An arginine on a loop of the bacterial toxin HicA sits at the centre of this site, with several residues of a nanobody's CDR3 gathered around it. Structures and outcomes here are all computed predictions, and no experiment backs them.

Target, HicA from Pseudomonadota: MNPEKTLIAVTSGKGVVSFSDLRRLLEGLGFRLARVSGSHHIYVHPSIPRPINIQSKGKDAKPYQVRQLRDIIKEFGLRLEE

Starting nanobody: QVQLQESGGGLVQAGGSLRLSCAASGTLFSLSYMGWYRQAPGKERELVASILDAAATYYADSVKGRFTISRDNAKNTVYLQMNSLKPEDTAVYYCAVIDLSSGSLFSGFDYWGQGTQVTVSS

Co-folded model of the target and the binder:
């Protein structure tokens, strides 16, 4: 799923979002992968003071994880980069 | 449980330097994110600096170029080197830790120290 469709799914709060799609969305929003430790993928953003931890324990993100990302996008005014 | 103990605060003249330390004891996390917050009288607590490792640090704009965060994983200790101190840096400084091994996507800082007072006189 392209990052634009993933962004819509995350912000609308509907649909199933895979961890693969979330990682692509994070990169599109300006995060960089700072650390891989086991299944943990730790992303940092220059404008956000705390990291995002993507831990793949299956194919799809849990609904509460999608809501957390939606809230981060809203709070920090994140938009897809060119 | 993780317990955090800050040290190194005190009174210093403007232009001076201090080094804060925060030692973590108790159950160690396999993957942690550590930081320093401060709270001045009448103001909200703000993040000053935070660290995953030497290549992944964050600084508030107000302290960039003057403050340096570092960590010593062998000692479970995080440091804040504060140079070129200003009266505006006067605050209680708090050490804080996120357990990144918990699997939460965007964790808040769950573990906090008691704070150490830093006072910068003009």
């Amino acid at each position: 799923m392209n990052p634009e469709k993933t962004l819509i799914a995350v912000t609308s709060g509907k649909g199933v979002v895979s961890f693969s799609d979330l990682r692509r969305l994070l990169e599109g929003l300006g995060f960089r992968l700072a650390r891989v430790s086991g299944s943990h993928h730790i992303y940092v953003h220059p404008s956000i003071p705390r990291p995002i931890n993507i831990q793949s324990k299956g194919k799809d993100a849990k609904p509460y994880q999608v809501r957390q990302l939606r809230d981060i996008i809203k709070e920090f005014g994140l938009r897809l980069e060119e | 449980q993780v317990q955090l103990q800050e040290s190194g605060g005190g009174l210093v003249q403007a232009g001076g330097s201090l080094r804060l330390s925060c030692a973590a004891s108790g159950t160690l996390f396999s993957l942690s994110y550590m930081g320093w917050y401060r709270q001045a009288p009448g103001k909200e607590r703000e993040l000053v600096a935070s660290i995953l490792d030497a290549a992944a640090t964050y600084y508030a704009d107000s302290v960039k170029g003057r403050f340096t965060i570092s960590r010593d994983n062998a000692k479970n200790t995080v440091y804040l080197q504060m140079n070129s101190l200003k009266p505006e840096d006067t605050a209680v400084y708090y050490c804080a830790v996120i357990d990144l091994s918990s699997g939460s996507l965007f964790s808040g800082f769950d573990y906090w120290g008691q704070g150490t007072q830093v006072t910068v006189s003009s």

Numbering runs sequentially along each chain, without an antibody scheme. The arginine is target R50, which touches binder I98, F106 and F109 and hydrogen-bonds to the backbone of S107. Binder Y33 and S50 bond to the backbone of target P49, while L105 lies between a target strand and helix. Binder L31, L52 and L100 meet target I42, and D53 forms a salt bridge with target R35. This design is the current lead.

For the binder in complex with the target, the S50Y, Y58L variant is predicted to reduce affinity. Both edits are in CDR2. Y50 lies against target V44, R50 and P51 but gives up serine's bond to P49, and L58 only grazes the target loop where tyrosine covered I48 and P49. Binder Y37 replaces Y33 in bonding to that loop. Either edit could be responsible.

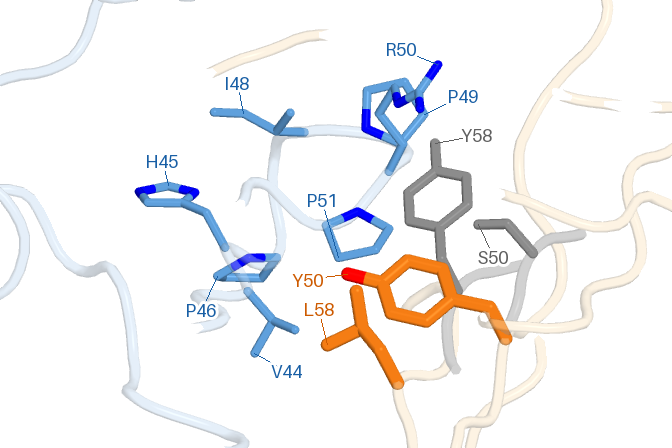
S50Y and Y58L beside target V44, I48, P49, R50 and P51, with old side chains gray, new ones orange and target residues blue. Dashes in these pictures mark polar contacts in a single prediction; the discussion ignores those that don't recur across predictions.

Here's the takeaway for F106Y: predicted binding improves. This CDR3 ring rests on target I48, R50 and I72 both before and after, and binder L31 picks up target R35. A hydroxyl may suit the partly polar surroundings, but it makes no new bond that would explain the gain. The edit is carried forward.

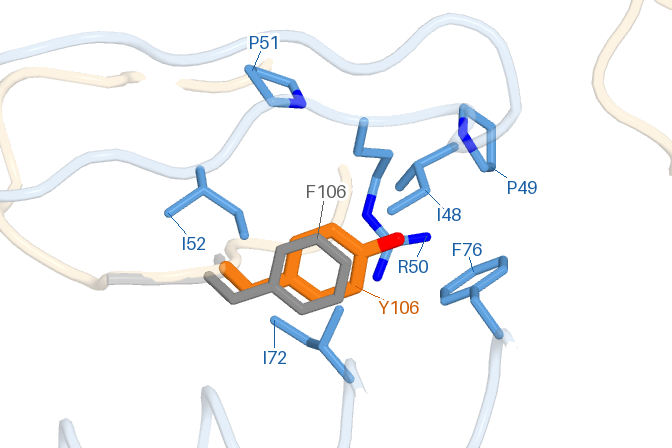
F106Y among target I48, R50, I72 and F76.

Next comes L105T, and modelled binding worsens. In CDR3, leucine touches target I52, I54, Q65 and Q68 and pairs its backbone with that of N53. Threonine keeps only a brush with target Q68. It is probably too short and polar to span the gap between strand and helix.

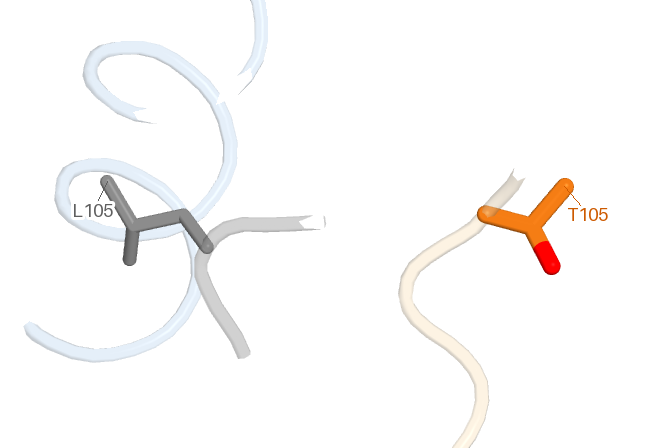
L105T, with the old binder laid onto the new pose.

The L105F, S107P variant is predicted to enhance affinity. F105 retains leucine's contacts and also reaches target L22 and L69, which suggests a better-filled hydrophobic pocket. P107 keeps the backbone bond to target R50 and may stiffen CDR3, and the Y106 backbone now bonds to that arginine too. Both edits join the current lead, though their shares of the gain are not separated here.

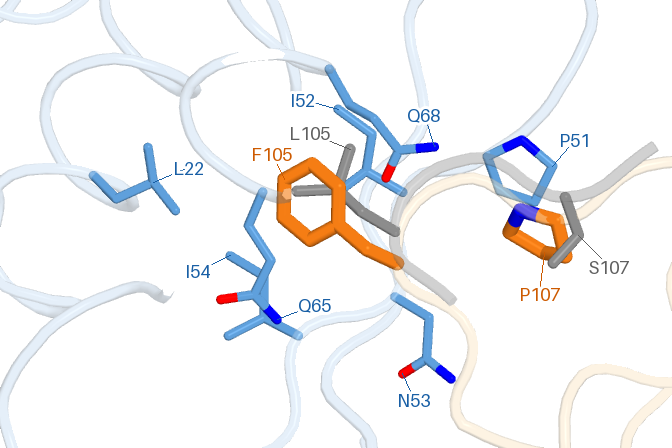
L105F and S107P with target L22, I52, N53, I54, Q65 and Q68.

The takeaway for Y33F is that computed binding holds about steady. Without its hydroxyl, this CDR1 ring loses the bond to target P49, but it now lies along P49 and R50 as well as P51. The broader contact may offset the lost bond. The current lead keeps tyrosine.

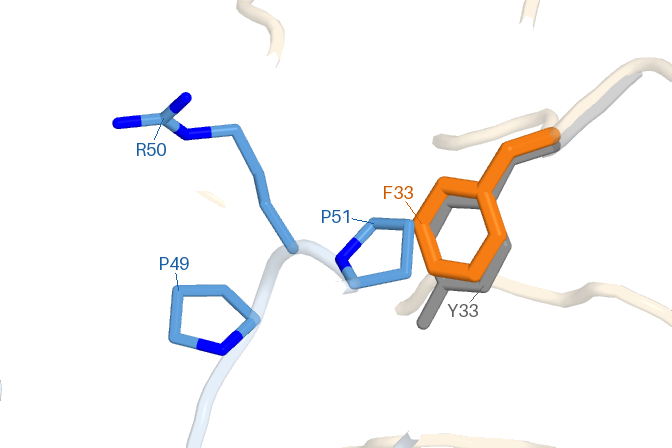
Y33F against target P49, R50 and P51.

With F105L and Y106F, predicted binding worsens. Both restore starting residues. L105 falls short of target L22 and L69, while F106 adds target P51 and F76 but drops its backbone bond to R50. Binder Y33 also loses its hydrogen bond. The result agrees with the earlier gains at these positions.

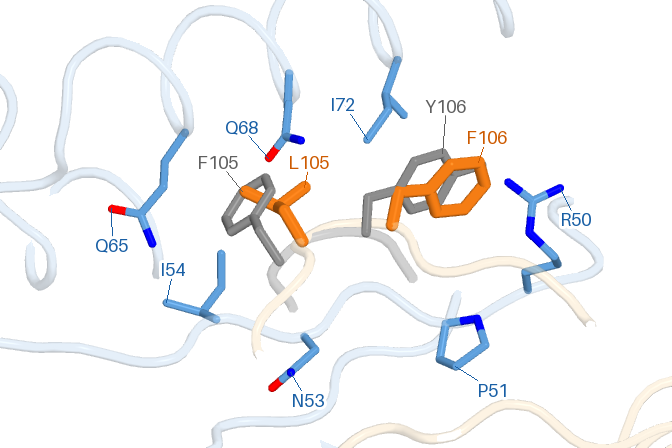
F105L and Y106F near target R50, N53, I54, Q68 and I72.

In the modelled complex, the A55Y, F105Q variant reduces affinity sharply. Y55 in CDR2 keeps alanine's backbone bond to target R32. Q105 loses all of the ring's contacts, and its backbone bonds to target R50 instead of N53, while Y106 trades target I48 for a bond to E75. A polar amide in a greasy pocket is the likelier cause, although A55Y is not tested alone.

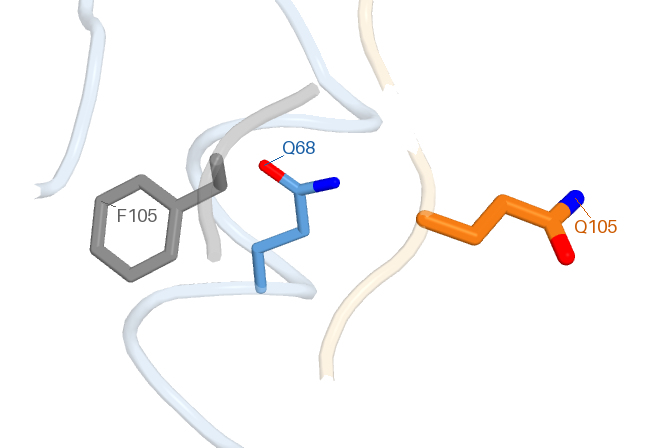
F105Q near target Q68, with the old binder laid onto the new pose.

Here's the takeaway for I98Q: predicted binding deteriorates greatly. Isoleucine at this CDR3 position leans on target R50, whereas glutamine finds no lasting contact. An arginine's stem is hydrocarbon, and it seems to need a nonpolar neighbour here.

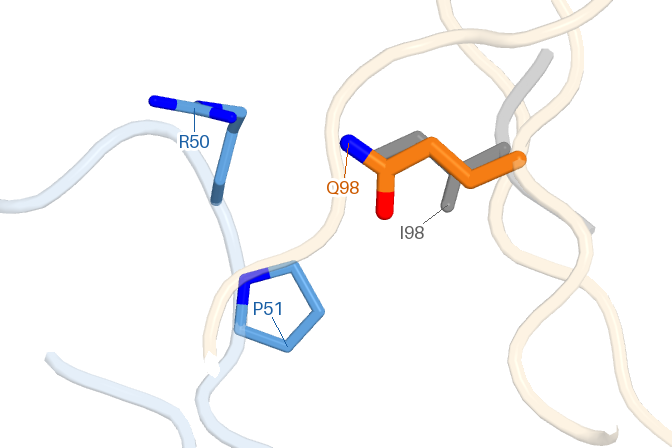
I98Q beside target R50 and P51.

For A55D with F105L, computed binding worsens. D55 preserves the backbone bond to target R32, and L105 again gives up target L22 and L69. A new bond from the S104 backbone to target N53 does not rescue the variant. The pattern fits a preference for phenylalanine at 105, though the added charge may also matter.

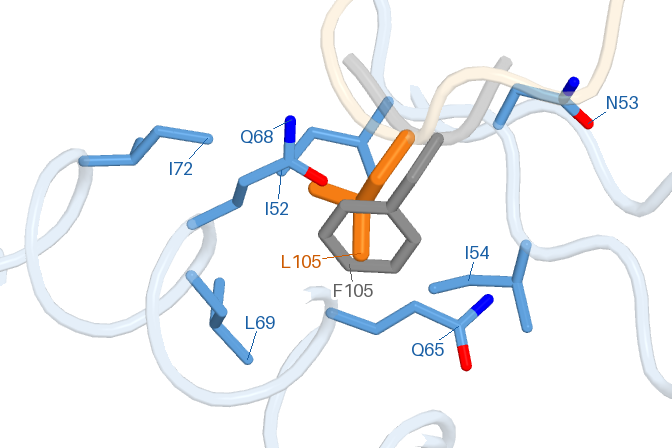
F105L among target I52, I54, Q65, Q68 and L69.

The S104L, Y106F variant is expected to reduce affinity. Position 104 in CDR3 only skims target N53 with either side chain, so leucine finds little to bury itself against. F106 adds target P51 and I52 but loses the backbone bond to R50, and the salt bridge from binder D53 disappears. The decline is consistent with tyrosine's earlier advantage, without isolating it.

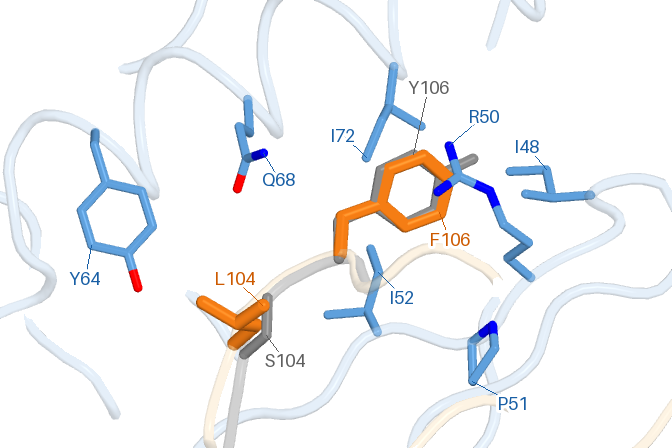
S104L and Y106F with target I48, R50, Y64, Q68 and I72.

The takeaway for L31T with Y33P is that modelled binding deteriorates badly. In CDR1, L31 covers target S37, H40 and I42, while T31 offers just a backbone bond to target R35. P33 still meets target P51 but has no hydroxyl for P49. The D53 salt bridge and the Y106 backbone bond go as well. Lost hydrophobic cover and a backbone constrained by proline are both plausible causes.

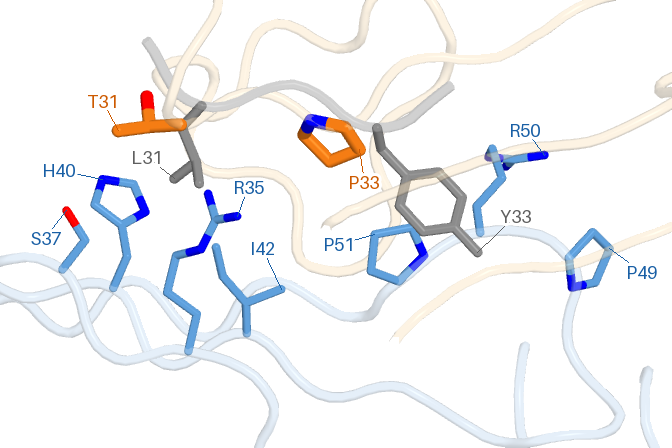
L31T and Y33P with target R35, S37, H40, I42, P49 and P51.

Under Y33F and L100V, predicted binding worsens greatly. F33 touches target R50 and P51 without the bond to P49. V100 in CDR3 keeps leucine's contact with target I42 and its backbone bond to N53, yet binder L31 comes away from target S37, H40 and I42. Since Y33F alone is about neutral, suspicion falls on the shorter, beta-branched valine or on the combination.

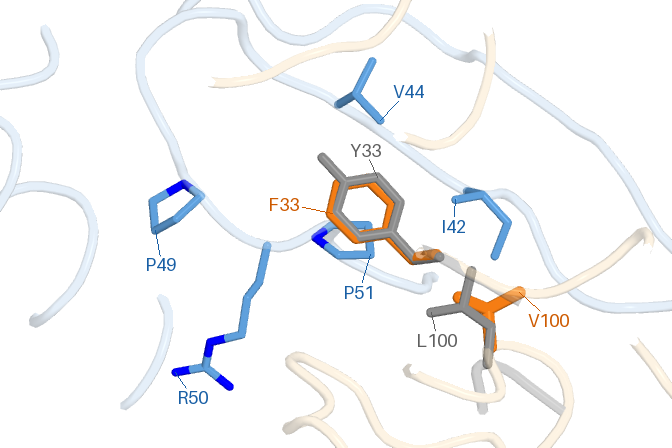
Y33F and L100V near target I42, V44, P49, R50 and P51.

For the binder in complex with the target, the L52E, Y106W variant is predicted to reduce affinity severely. In the current lead, L52 of CDR2 rests on target A34, R35 and I42, and Y106 on target I48, R50 and I72. The variant cannot be placed reliably, so its contacts are unknown. Burying a charge or crowding in a larger ring could each be costly.

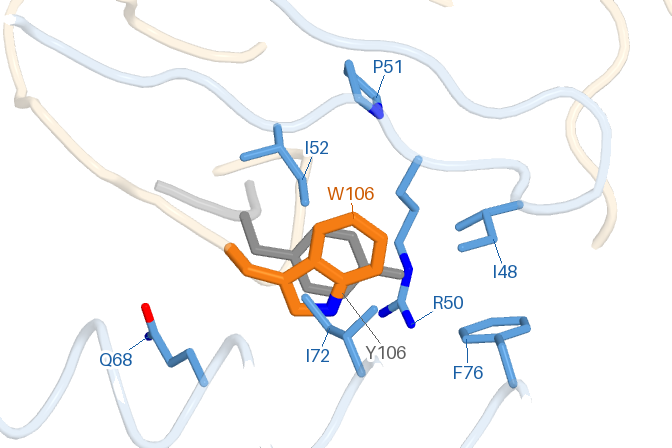
Y106W with target I48, R50, I52, I72 and F76.

Here's the takeaway for D53F: computed binding deteriorates. The CDR2 aspartate pairs with the charge of target R35, while phenylalanine merely lies against it. Nearby, binder S50 and A55 lose their hydrogen bonds. The salt bridge probably helps to seat the whole CDR2 loop.

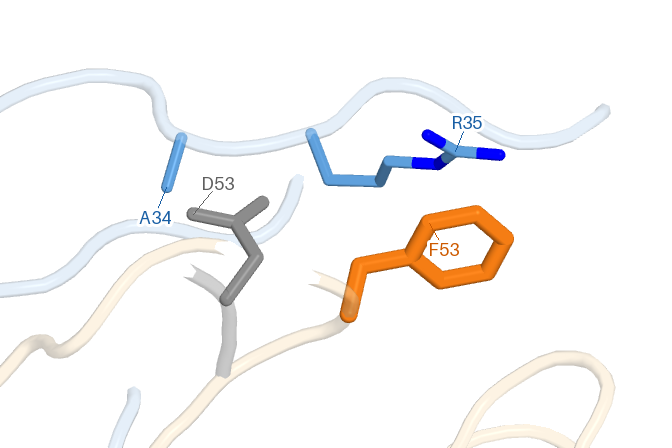
D53F beside target A34 and R35.

Next are A55V and Y106K, and predicted binding worsens. V55 hardly reaches target R32 and loses the backbone bond to it. K106 makes backbone bonds to target R50 and Q68, but does not replace the ring's packing on I48, R50 and I72. Binder L31 and S50 also lose contacts. A flexible, charged chain looks a poor substitute for the ring, though valine may share the blame.

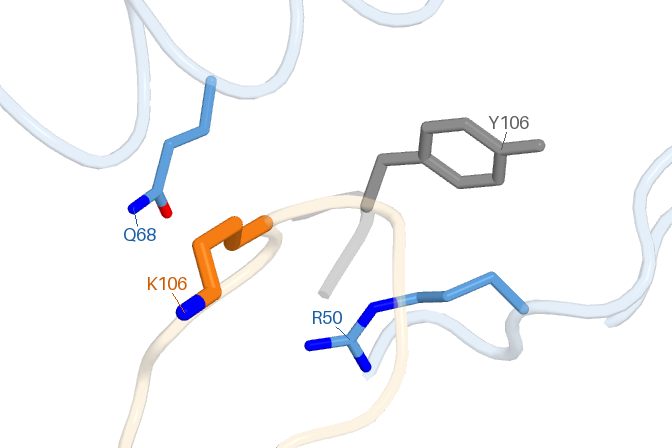
Y106K near target R50 and Q68, with the old binder laid onto the new pose.

The A56S, S104R variant enhances modelled affinity. S56 in CDR2 keeps alanine's contact with target V44 and adds a hydrogen bond to R32. R104, like the serine before it, only brushes target N53. The new bond is the visible explanation, but a contribution from R104 cannot be excluded. Both edits enter the current lead.

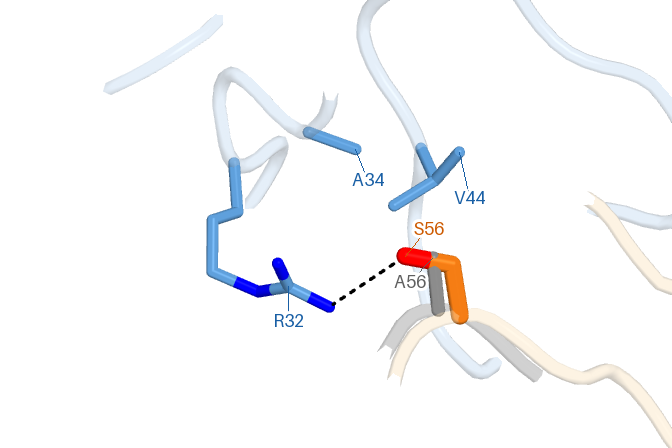
A56S with target R32, A34 and V44.

The takeaway for A55E with G103D is that predicted binding holds roughly steady. E55 keeps the backbone bond to target R32. In CDR3, glycine lightly touches target H40, N53 and Q55, whereas D103 hydrogen-bonds to Q55, and the backbones of binder S102 and R104 gain bonds to target N53. These may do little more than replace bonds to water. Neither edit is kept.

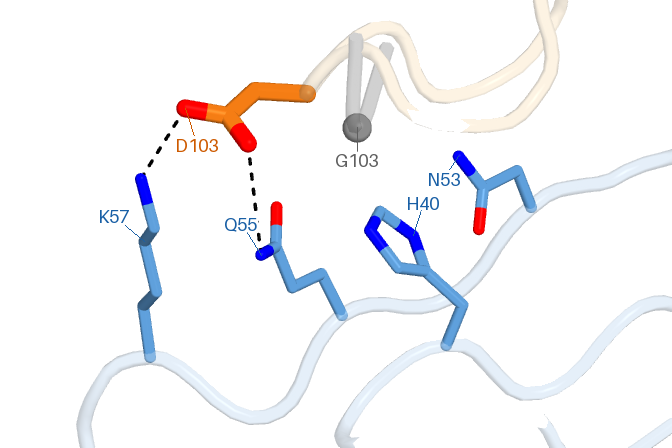
G103D near target H40, N53, Q55 and K57.

With Y33N and Y106N, computed binding worsens drastically. The tyrosines both engage the target loop around R50, Y33 through P49 and P51 and Y106 through I48 and R50 itself. No trustworthy pose emerges for the variant, so new contacts cannot be read. Small amides presumably cannot supply the surface of the rings.

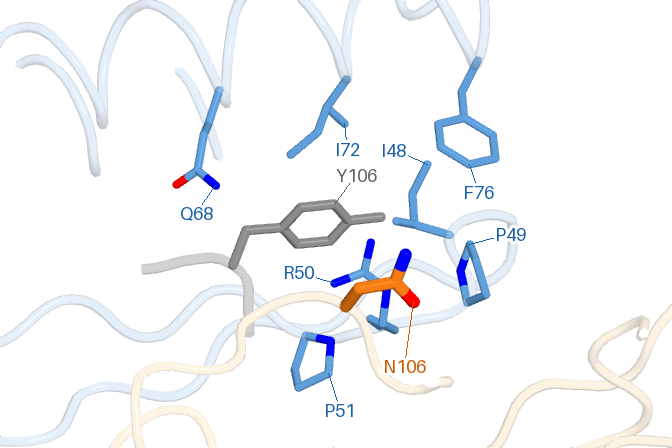
Y106N near target I48, R50, I72 and F76, with the variant laid onto the earlier design's pose.

The L100F variant is predicted to reduce affinity. The ring still meets target I42 and P51, but it presses on N53 where leucine's backbone made a hydrogen bond. Binder L31 loses target S37 and I42, and the D53 salt bridge breaks, despite new backbone bonds elsewhere. The extra bulk appears to displace its neighbours, and leucine stays.

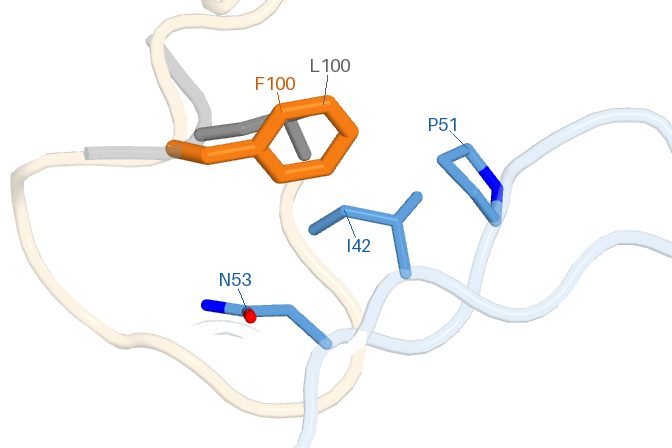
L100F among target I42, P51 and N53.

The best design overall carries A56S, S104R, L105F, F106Y and S107P. It is predicted to bind far better than the starting nanobody, and its interface is modelled with confidence.

Final sequence: QVQLQESGGGLVQAGGSLRLSCAASGTLFSLSYMGWYRQAPGKERELVASILDAASTYYADSVKGRFTISRDNAKNTVYLQMNSLKPEDTAVYYCAVIDLSSGRFYPGFDYWGQGTQVTVSS

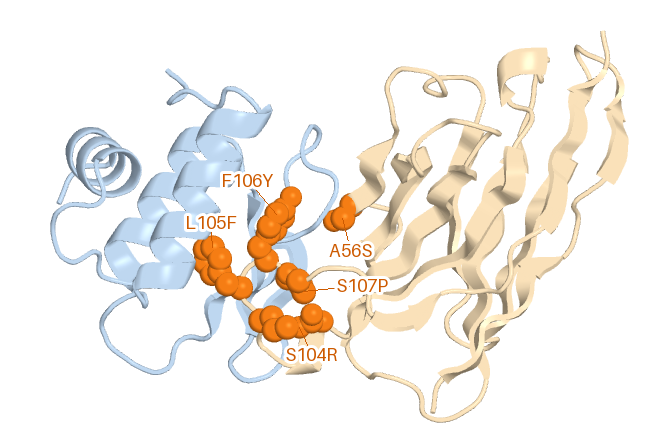
The whole final complex, with the target pale blue, the binder pale orange and side chains that differ from the start as orange spheres.

Against HicA, the predictions favor a CDR3 with a hydrophobic face. Phenylalanine is the best residue tried at 105, reaching past target I52 and I54 to L22 and L69 while its backbone pairs with N53. Around target R50, they favor isoleucine at 98 and tyrosine at 106, with F109 alongside and proline accepted at 107. Leucine seems the best size at 100, where it shares target I42 with binder L31.

In the other loops, the favored pattern is a ring at 33, either tyrosine or phenylalanine, with S50 and Y58 against target P49 and aspartate at 53 facing target R35. Serine at 56 offers a bond to target R32, though its benefit is seen only together with R104.

The predictions argue against polar residues at 98 and 105, extra bulk at 100 and removal of the charge at 53. Paired edits also caution against giving up the rings at 33 and 106 or the leucines at 31 and 52. Additional hydrogen bonds do not by themselves ensure better predicted binding, least of all when hydrophobic contact is lost along the way.